# Nanobody variants against a UVR domain-containing protein

The target was a UVR domain-containing protein from Sphingobacteriaceae.

Target sequence: MNKKRNKQTLGLISRDGFFQPVSTLSVAGLEYASKSKAELREILEEKVKNEQYEDCALIRDELIKRS

Starting nanobody, numbered sequentially along the chain: QVQLVESGGGVVQPGRSLRLSCAASGFDIDLYLMGWYRQAPGKQRELVARIFPLNVSINYADSVKGRFTISRDNSKNTMYLQMNSLKPEDTAVYYCAALGLSPTGNSKTYWGQGTQVTVSS

Computed backbone of the complex, before any changes:
Amino acid sequence: MNKKRNKQTLGLISRDGFFQPVSTLSVAGLEYASKSKAELREILEEKVKNEQYEDCALIRDELIKRS
Amino acid sequence: QVQLVESGGGVVQPGRSLRLSCAASGFDIDLYLMGWYRQAPGKQRELVARIFPLNVSINYADSVKGRFTISRDNSKNTMYLQMNSLKPEDTAVYYCAALGLSPTGNSKTYWGQGTQVTVSS
């Protein structure tokens, strides 16, 4: 029996309840998509201190999605 | 075309205040890592204050904490540095900087021309 897939109903829910469908996820941003807003801000401060600006861009983009 | 134009520098007595402005064009300052740097003659350029996109993080140099405040007005696409309780050691050329953040590492820093701040009696 073949299972029907519906990509529009598949997605990720962040730790603080923000849902996003698979179509808005990227491999590079996947780590941050599961985090709460509070976690993202804390991680962002760490990434700034360590000059990891690629991750800062990913976190910024995630926060923009949730705004 | 990205442009940053500083203004508001001048000569003031110790203990007075100045407000620096950085007017940006060609990009949305709310989406960039914005900062103020300063360089005194014969010294290395140093970070003064930095503000992240969406105001999610603000950092100050220890030497200015409690005296300086970074902010921005998105409606004017302008960043500010409020400098209170100025000291002679704050004398420097102050630069506005904008870092475009990219997930691929193609970030570029844009600098303004600088504005002179002199604190002396």

All structures and binding changes described here were computed from modelled interfaces rather than measured.

## 1. G to S at position 100

Replacing G with S at position 100, in the nanobody's CDR3 loop, was predicted to improve binding greatly. The starting design could not be placed reliably on the target, whereas this mutant could, although S100 made no consistent target contact. Serine allows fewer backbone conformations than glycine, so it may have helped the loop hold a useful shape. The mutant became the template, the design on which further replacements were made and judged.

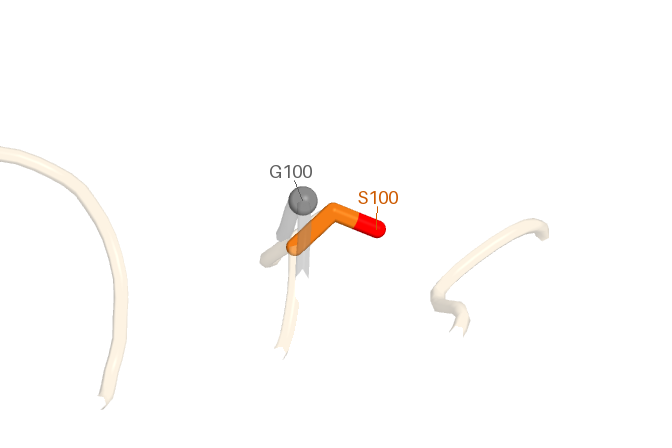
G to S at position 100, with no target residue near enough to draw; close-ups show the old side chain in gray, the new in orange and target residues in blue. In every panel, a dashed line is a polar contact in that particular model; the description keeps to bonds found in a majority of the models.

## 2. L to I at position 101

The calculation strongly disfavored L to I at position 101 in CDR3. L101 had rested against target Y53, C56 and A57, with a backbone hydrogen bond to target R60. Isoleucine preserved these interactions and also pressed against R60, but contacts shifted elsewhere: nanobody L31 lost its packing with target R60, L33 traded target V48 for Y53, and F52 traded target E45 for C56. Branching next to the backbone may have changed how the whole nanobody sat. The template kept L101.

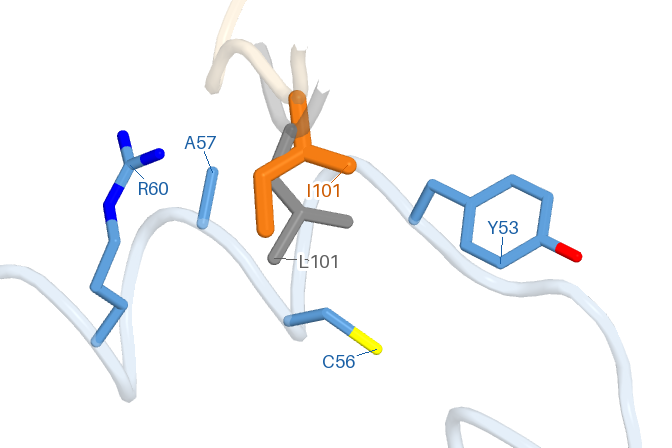
L to I at position 101, with target Y53, C56, A57 and R60.

## 3. P to A at position 53

With P to A at position 53 in CDR2, the mutant ranked far worse than the template. Proline had lain against target R60, while alanine only grazed target L44 and L63. Nanobody F52 shifted from target E45 to R60, and nanobody L31 and L54 lost their packing with target R60 and L63, respectively. The proline ring probably supplied both a contact surface and a restraint on the loop, and it was retained.

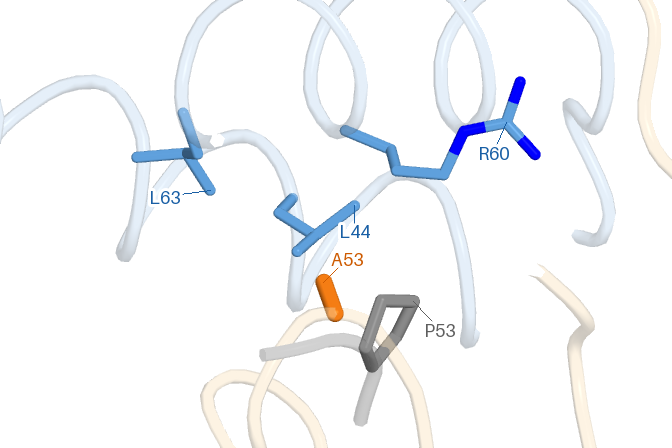
P to A at position 53, with target L44, R60 and L63.

## 4. L to G at position 99

L to G at position 99 in CDR3 was predicted to destabilize the complex severely. Leucine had leaned on target Y53, and without it no reliable binding arrangement emerged. Glycine removes a nonpolar partner for the tyrosine ring and also loosens the backbone, so either effect could have been responsible. L99 stayed.

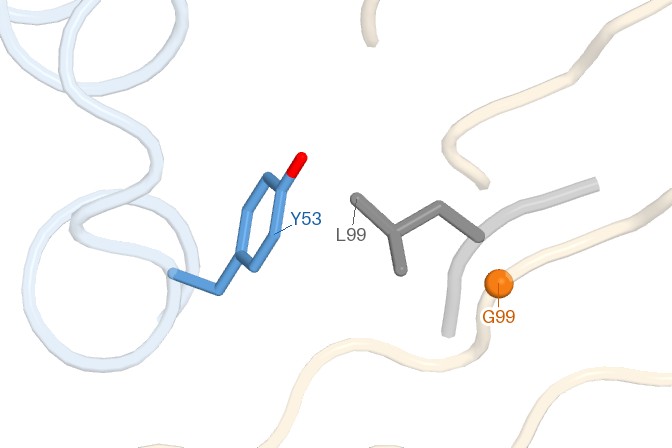
L to G at position 99, with target Y53.

## 5. L to D at position 33

The mutant carrying L to D at position 33, in CDR1, underperformed badly in silico. L33 had made a hydrophobic contact with target V48, but with aspartate the nanobody's placement became uncertain. A carboxylate is costly to remove from water, and a valine side chain offers no compensating hydrogen bond, which likely explains the result. The replacement was dropped.

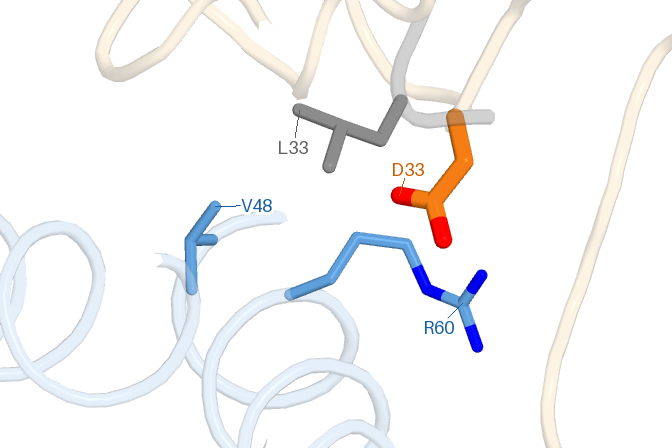
L to D at position 33, with target V48 and R60.

## 6. F to K at position 52

F to K at position 52 in CDR2 was predicted to impair binding sharply. The phenyl ring had covered target L44, E45 and V48, whereas the lysine mutant had no dependable docking geometry. Although lysine could in principle pair with E45, the flanking leucine and valine probably made this patch better suited to a nonpolar partner. The template was unchanged.

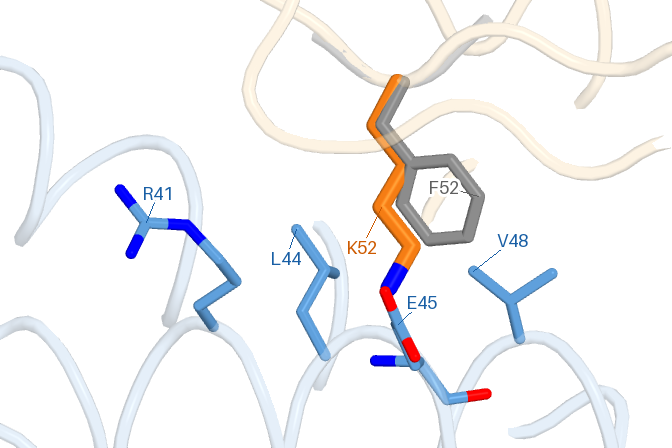
F to K at position 52, with the mutant superimposed on the template's pose beside target R41, L44, E45 and V48.

## 7. L to W at position 101

L to W at position 101 ranked about level with the template. Tryptophan maintained leucine's contacts with target Y53, C56 and A57 and the backbone hydrogen bond to R60, while extending its packing to target L44, V48 and R60. Meanwhile, nanobody L33 lost target V48, and nanobody L31 gave up its hydrogen bond and packing with target R60, meeting I64 instead. The gains in CDR3 may have been offset by the losses in CDR1. Leucine remained in place.

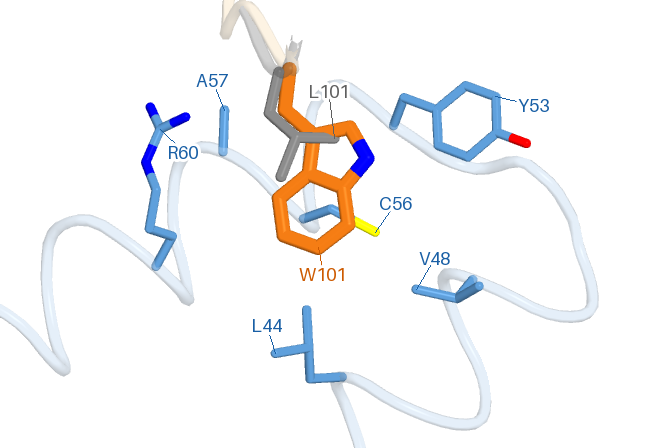
L to W at position 101, with target L44, V48, Y53, C56, A57 and R60.

## 8. P to I at position 53

P to I at position 53 was heavily disfavored by the calculation. Isoleucine lost proline's contact with target R60 and found no lasting alternative, and nanobody F52 again parted from target E45. Since both a small and a larger nonpolar residue had fared poorly, proline's ring geometry seemed to matter more than hydrophobicity alone. The template kept P53.

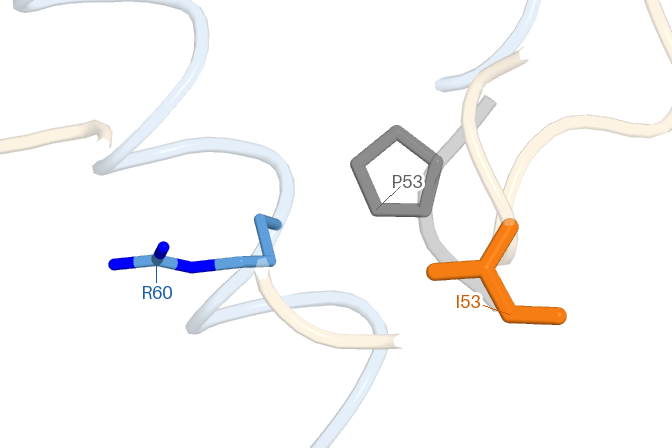
P to I at position 53, with target R60.

## 9. L to D at position 101

Changing L to D at position 101 was predicted to impair binding severely. Leucine had occupied the largely nonpolar surface of target Y53, C56 and A57, but the aspartate mutant could not be positioned with confidence. The cost of burying a charge there presumably outweighed any attraction to nearby target R60. This mutant was set aside.

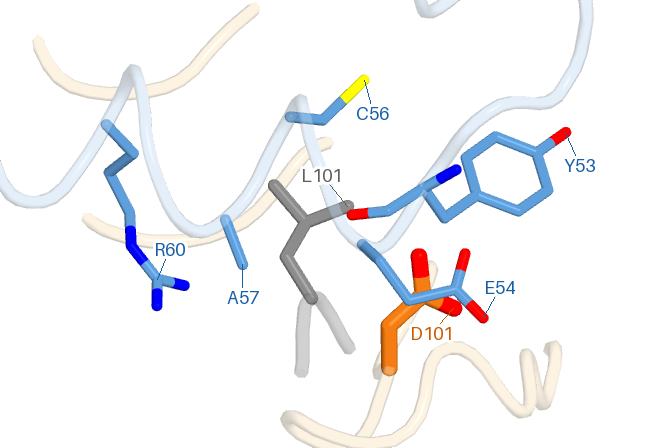
L to D at position 101, with the mutant superimposed on the template's pose beside target Y53, E54, C56, A57 and R60.

## 10. F to L at position 52

With F to L at position 52, the mutant outperformed the template in silico. Leucine met target L44, E45 and V48 just as phenylalanine had. The new contacts came from its CDR2 neighbors, with L54 reaching target R60 and V56 reaching target L44. A smaller side chain that was still nonpolar may have let the loop settle more snugly. This mutant, carrying L52 and S100, became the template.

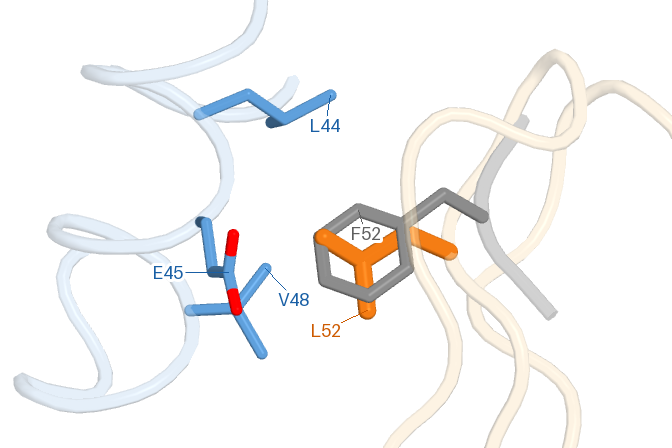
F to L at position 52, with target L44, E45 and V48.

## 11. P to V at position 103

P to V at position 103 in CDR3 left predicted binding essentially unchanged. Both residues lay against target A57 and L58, suggesting that a compact nonpolar side chain was sufficient here. Unlike at position 53, the ring itself appeared dispensable. With no clear gain, the template retained P103.

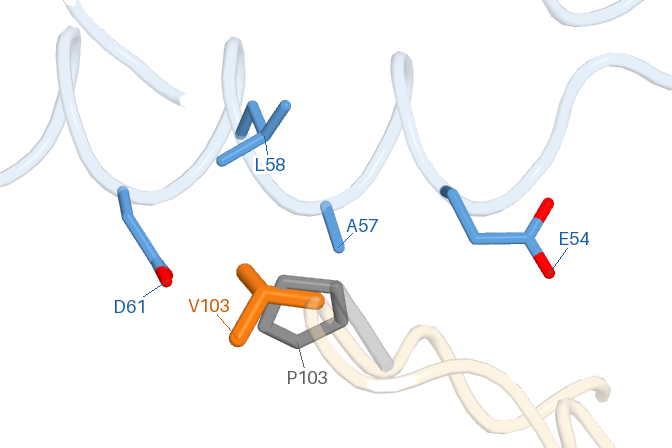
P to V at position 103, with target E54, A57, L58 and D61.

## 12. L to W at position 54

L to W at position 54 in CDR2 ranked far worse. Tryptophan touched target R60, L63 and I64, as leucine had, while nanobody L52 lost target E45 and nanobody L101 gained packing with target R60. These modest shifts did not readily explain so large a penalty, though the bulky indole may have fitted poorly against the helix. L54 was kept.

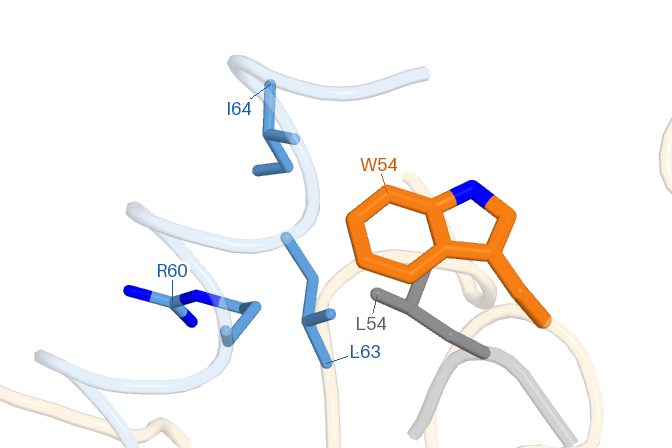
L to W at position 54, with target R60, L63 and I64.

## 13. S to Y at position 102

The calculation was indifferent to S to Y at position 102 in CDR3. Serine had only skimmed target Y53, E54 and A57, and tyrosine did the same, although nanobody S107 came into closer contact with target Y53. The added ring apparently found no surface to bury itself against. The template kept S102.

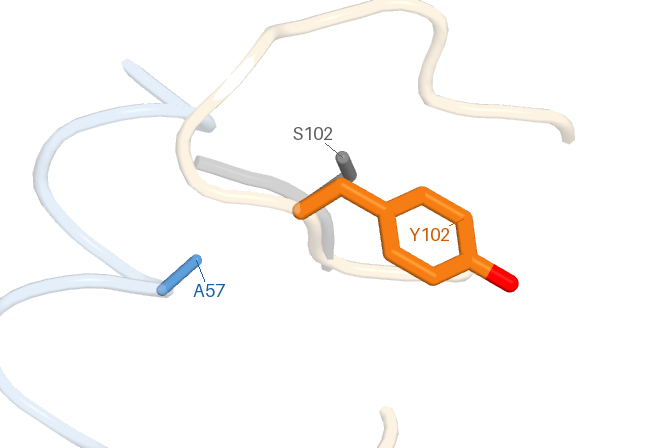
S to Y at position 102, with target A57.

## 14. S to G at position 57

S to G at position 57 in CDR2 performed on a par with the template in silico. Serine had both rested against target E45 and hydrogen-bonded to it, whereas glycine hardly reached it. Backbone hydrogen bonds appeared from nanobody N55 to target R41 and from nanobody G105 to target E54. Either these compensated or the serine bond had contributed little. Glycine was not carried forward.

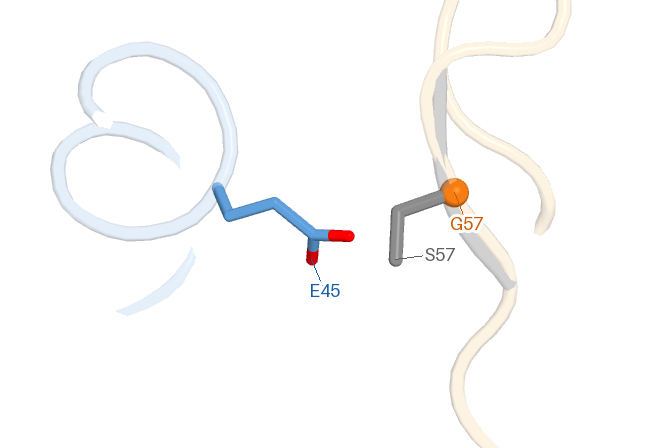
S to G at position 57, with target E45.

## 15. I to T at position 58

I to T at position 58 in CDR2 was predicted neither to stabilize nor to destabilize the complex. Neither residue engaged the target consistently, which probably explains why a more polar side chain was tolerated. A backbone hydrogen bond from nanobody G105 to target E54 appeared without evident benefit, and I58 stayed.

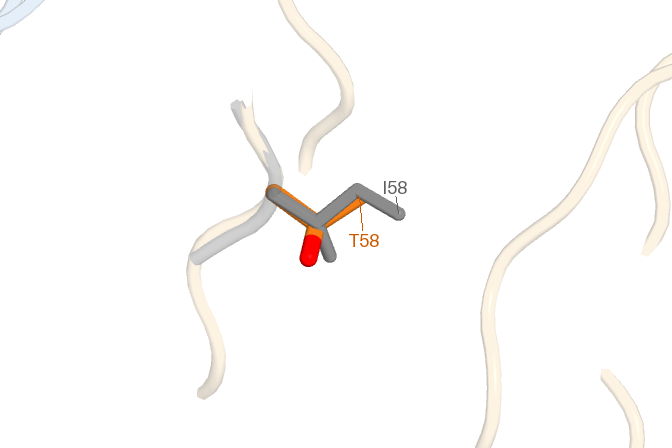
I to T at position 58, with no target residue near enough to draw.

## 16. L to N at position 101

The mutant with L to N at position 101 underperformed the template by a wide margin in silico. Leucine's fit against target Y53, C56 and A57 gave way to an uncertain placement of the nanobody. Asparagine is neutral, so charge alone could not account for the pattern at this position. More likely, short polar side chains could not supply the hydrophobic surface that leucine and tryptophan offered. L101 was retained.

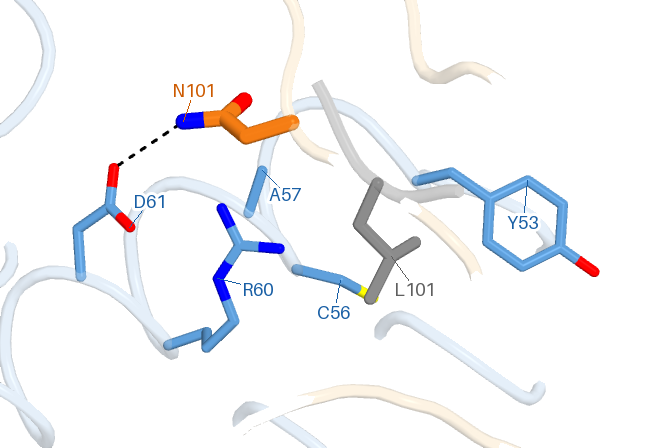
L to N at position 101, with target Y53, C56, A57, R60 and D61.

## 17. S to A at position 57

S to A at position 57 made no appreciable difference to predicted binding. Alanine stayed against target E45 but lost the hydrogen bond, and no new contacts arose elsewhere. This was a cleaner comparison than the glycine mutant, and it suggested that the serine hydroxyl added little, perhaps because water could satisfy the glutamate equally well. The template kept S57.

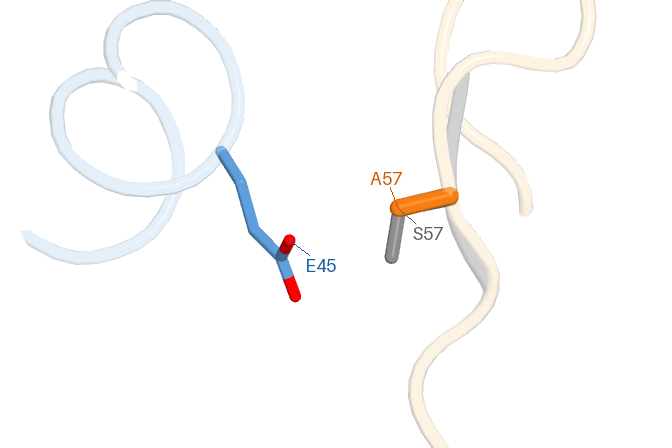
S to A at position 57, with target E45.

## 18. S to N at position 107

S to N at position 107 in CDR3 was neither favored nor disfavored by the calculation. Serine had brushed target Y53, and asparagine made similarly faint contact with target Y53 and E54. The position seemed too peripheral for this exchange of polar residues to matter, and the replacement was not adopted.

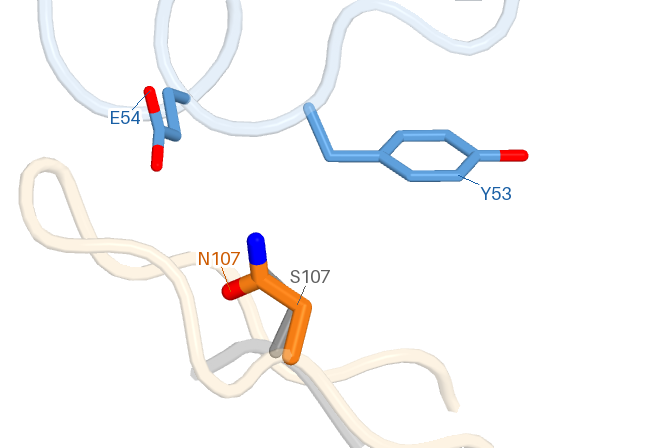
S to N at position 107, with target Y53 and E54.

## What the predictions favored

The best design overall was mutant 10, which combined G to S at position 100 with F to L at position 52. It ranked far better than the start and had a confidently predicted interface.

Final sequence: QVQLVESGGGVVQPGRSLRLSCAASGFDIDLYLMGWYRQAPGKQRELVARILPLNVSINYADSVKGRFTISRDNSKNTMYLQMNSLKPEDTAVYYCAALSLSPTGNSKTYWGQGTQVTVSS

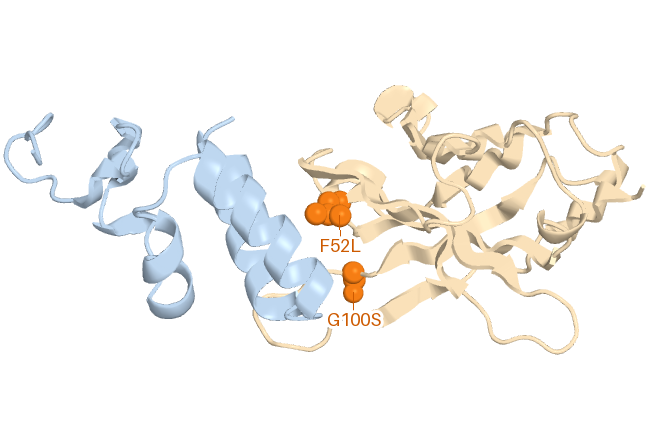
The final complex, with the target in pale blue, the nanobody in pale orange and the side chains that differ from the start, L52 and S100, as orange spheres.

The predictions favored nonpolar side chains of well-matched shape against the target's helices. In CDR1, L33 covered target V48, as did R50 from CDR2, while nanobody L31 met target R60 through packing and a backbone hydrogen bond; positions 31 and 50 were never varied. CDR2 did best with leucine at 52 against target L44, E45 and V48, proline at 53 against target R60, and leucine at 54 against target R60, L63 and I64.

In CDR3, the calculation favored leucine at 99 beside target Y53, serine over glycine at 100, and leucine or tryptophan at 101 on target Y53, C56 and A57. Either proline or valine served at 103. Nanobody positions 57, 58, 102 and 107 tolerated the replacements tried but gained nothing from them.

The choices to avoid, according to the predictions, were charged or polar residues at the nanobody's hydrophobic contacts (D33, K52, D101 and N101), glycine at 99 or 100, loss of proline at 53, tryptophan's bulk at 54, and isoleucine's branching at 101.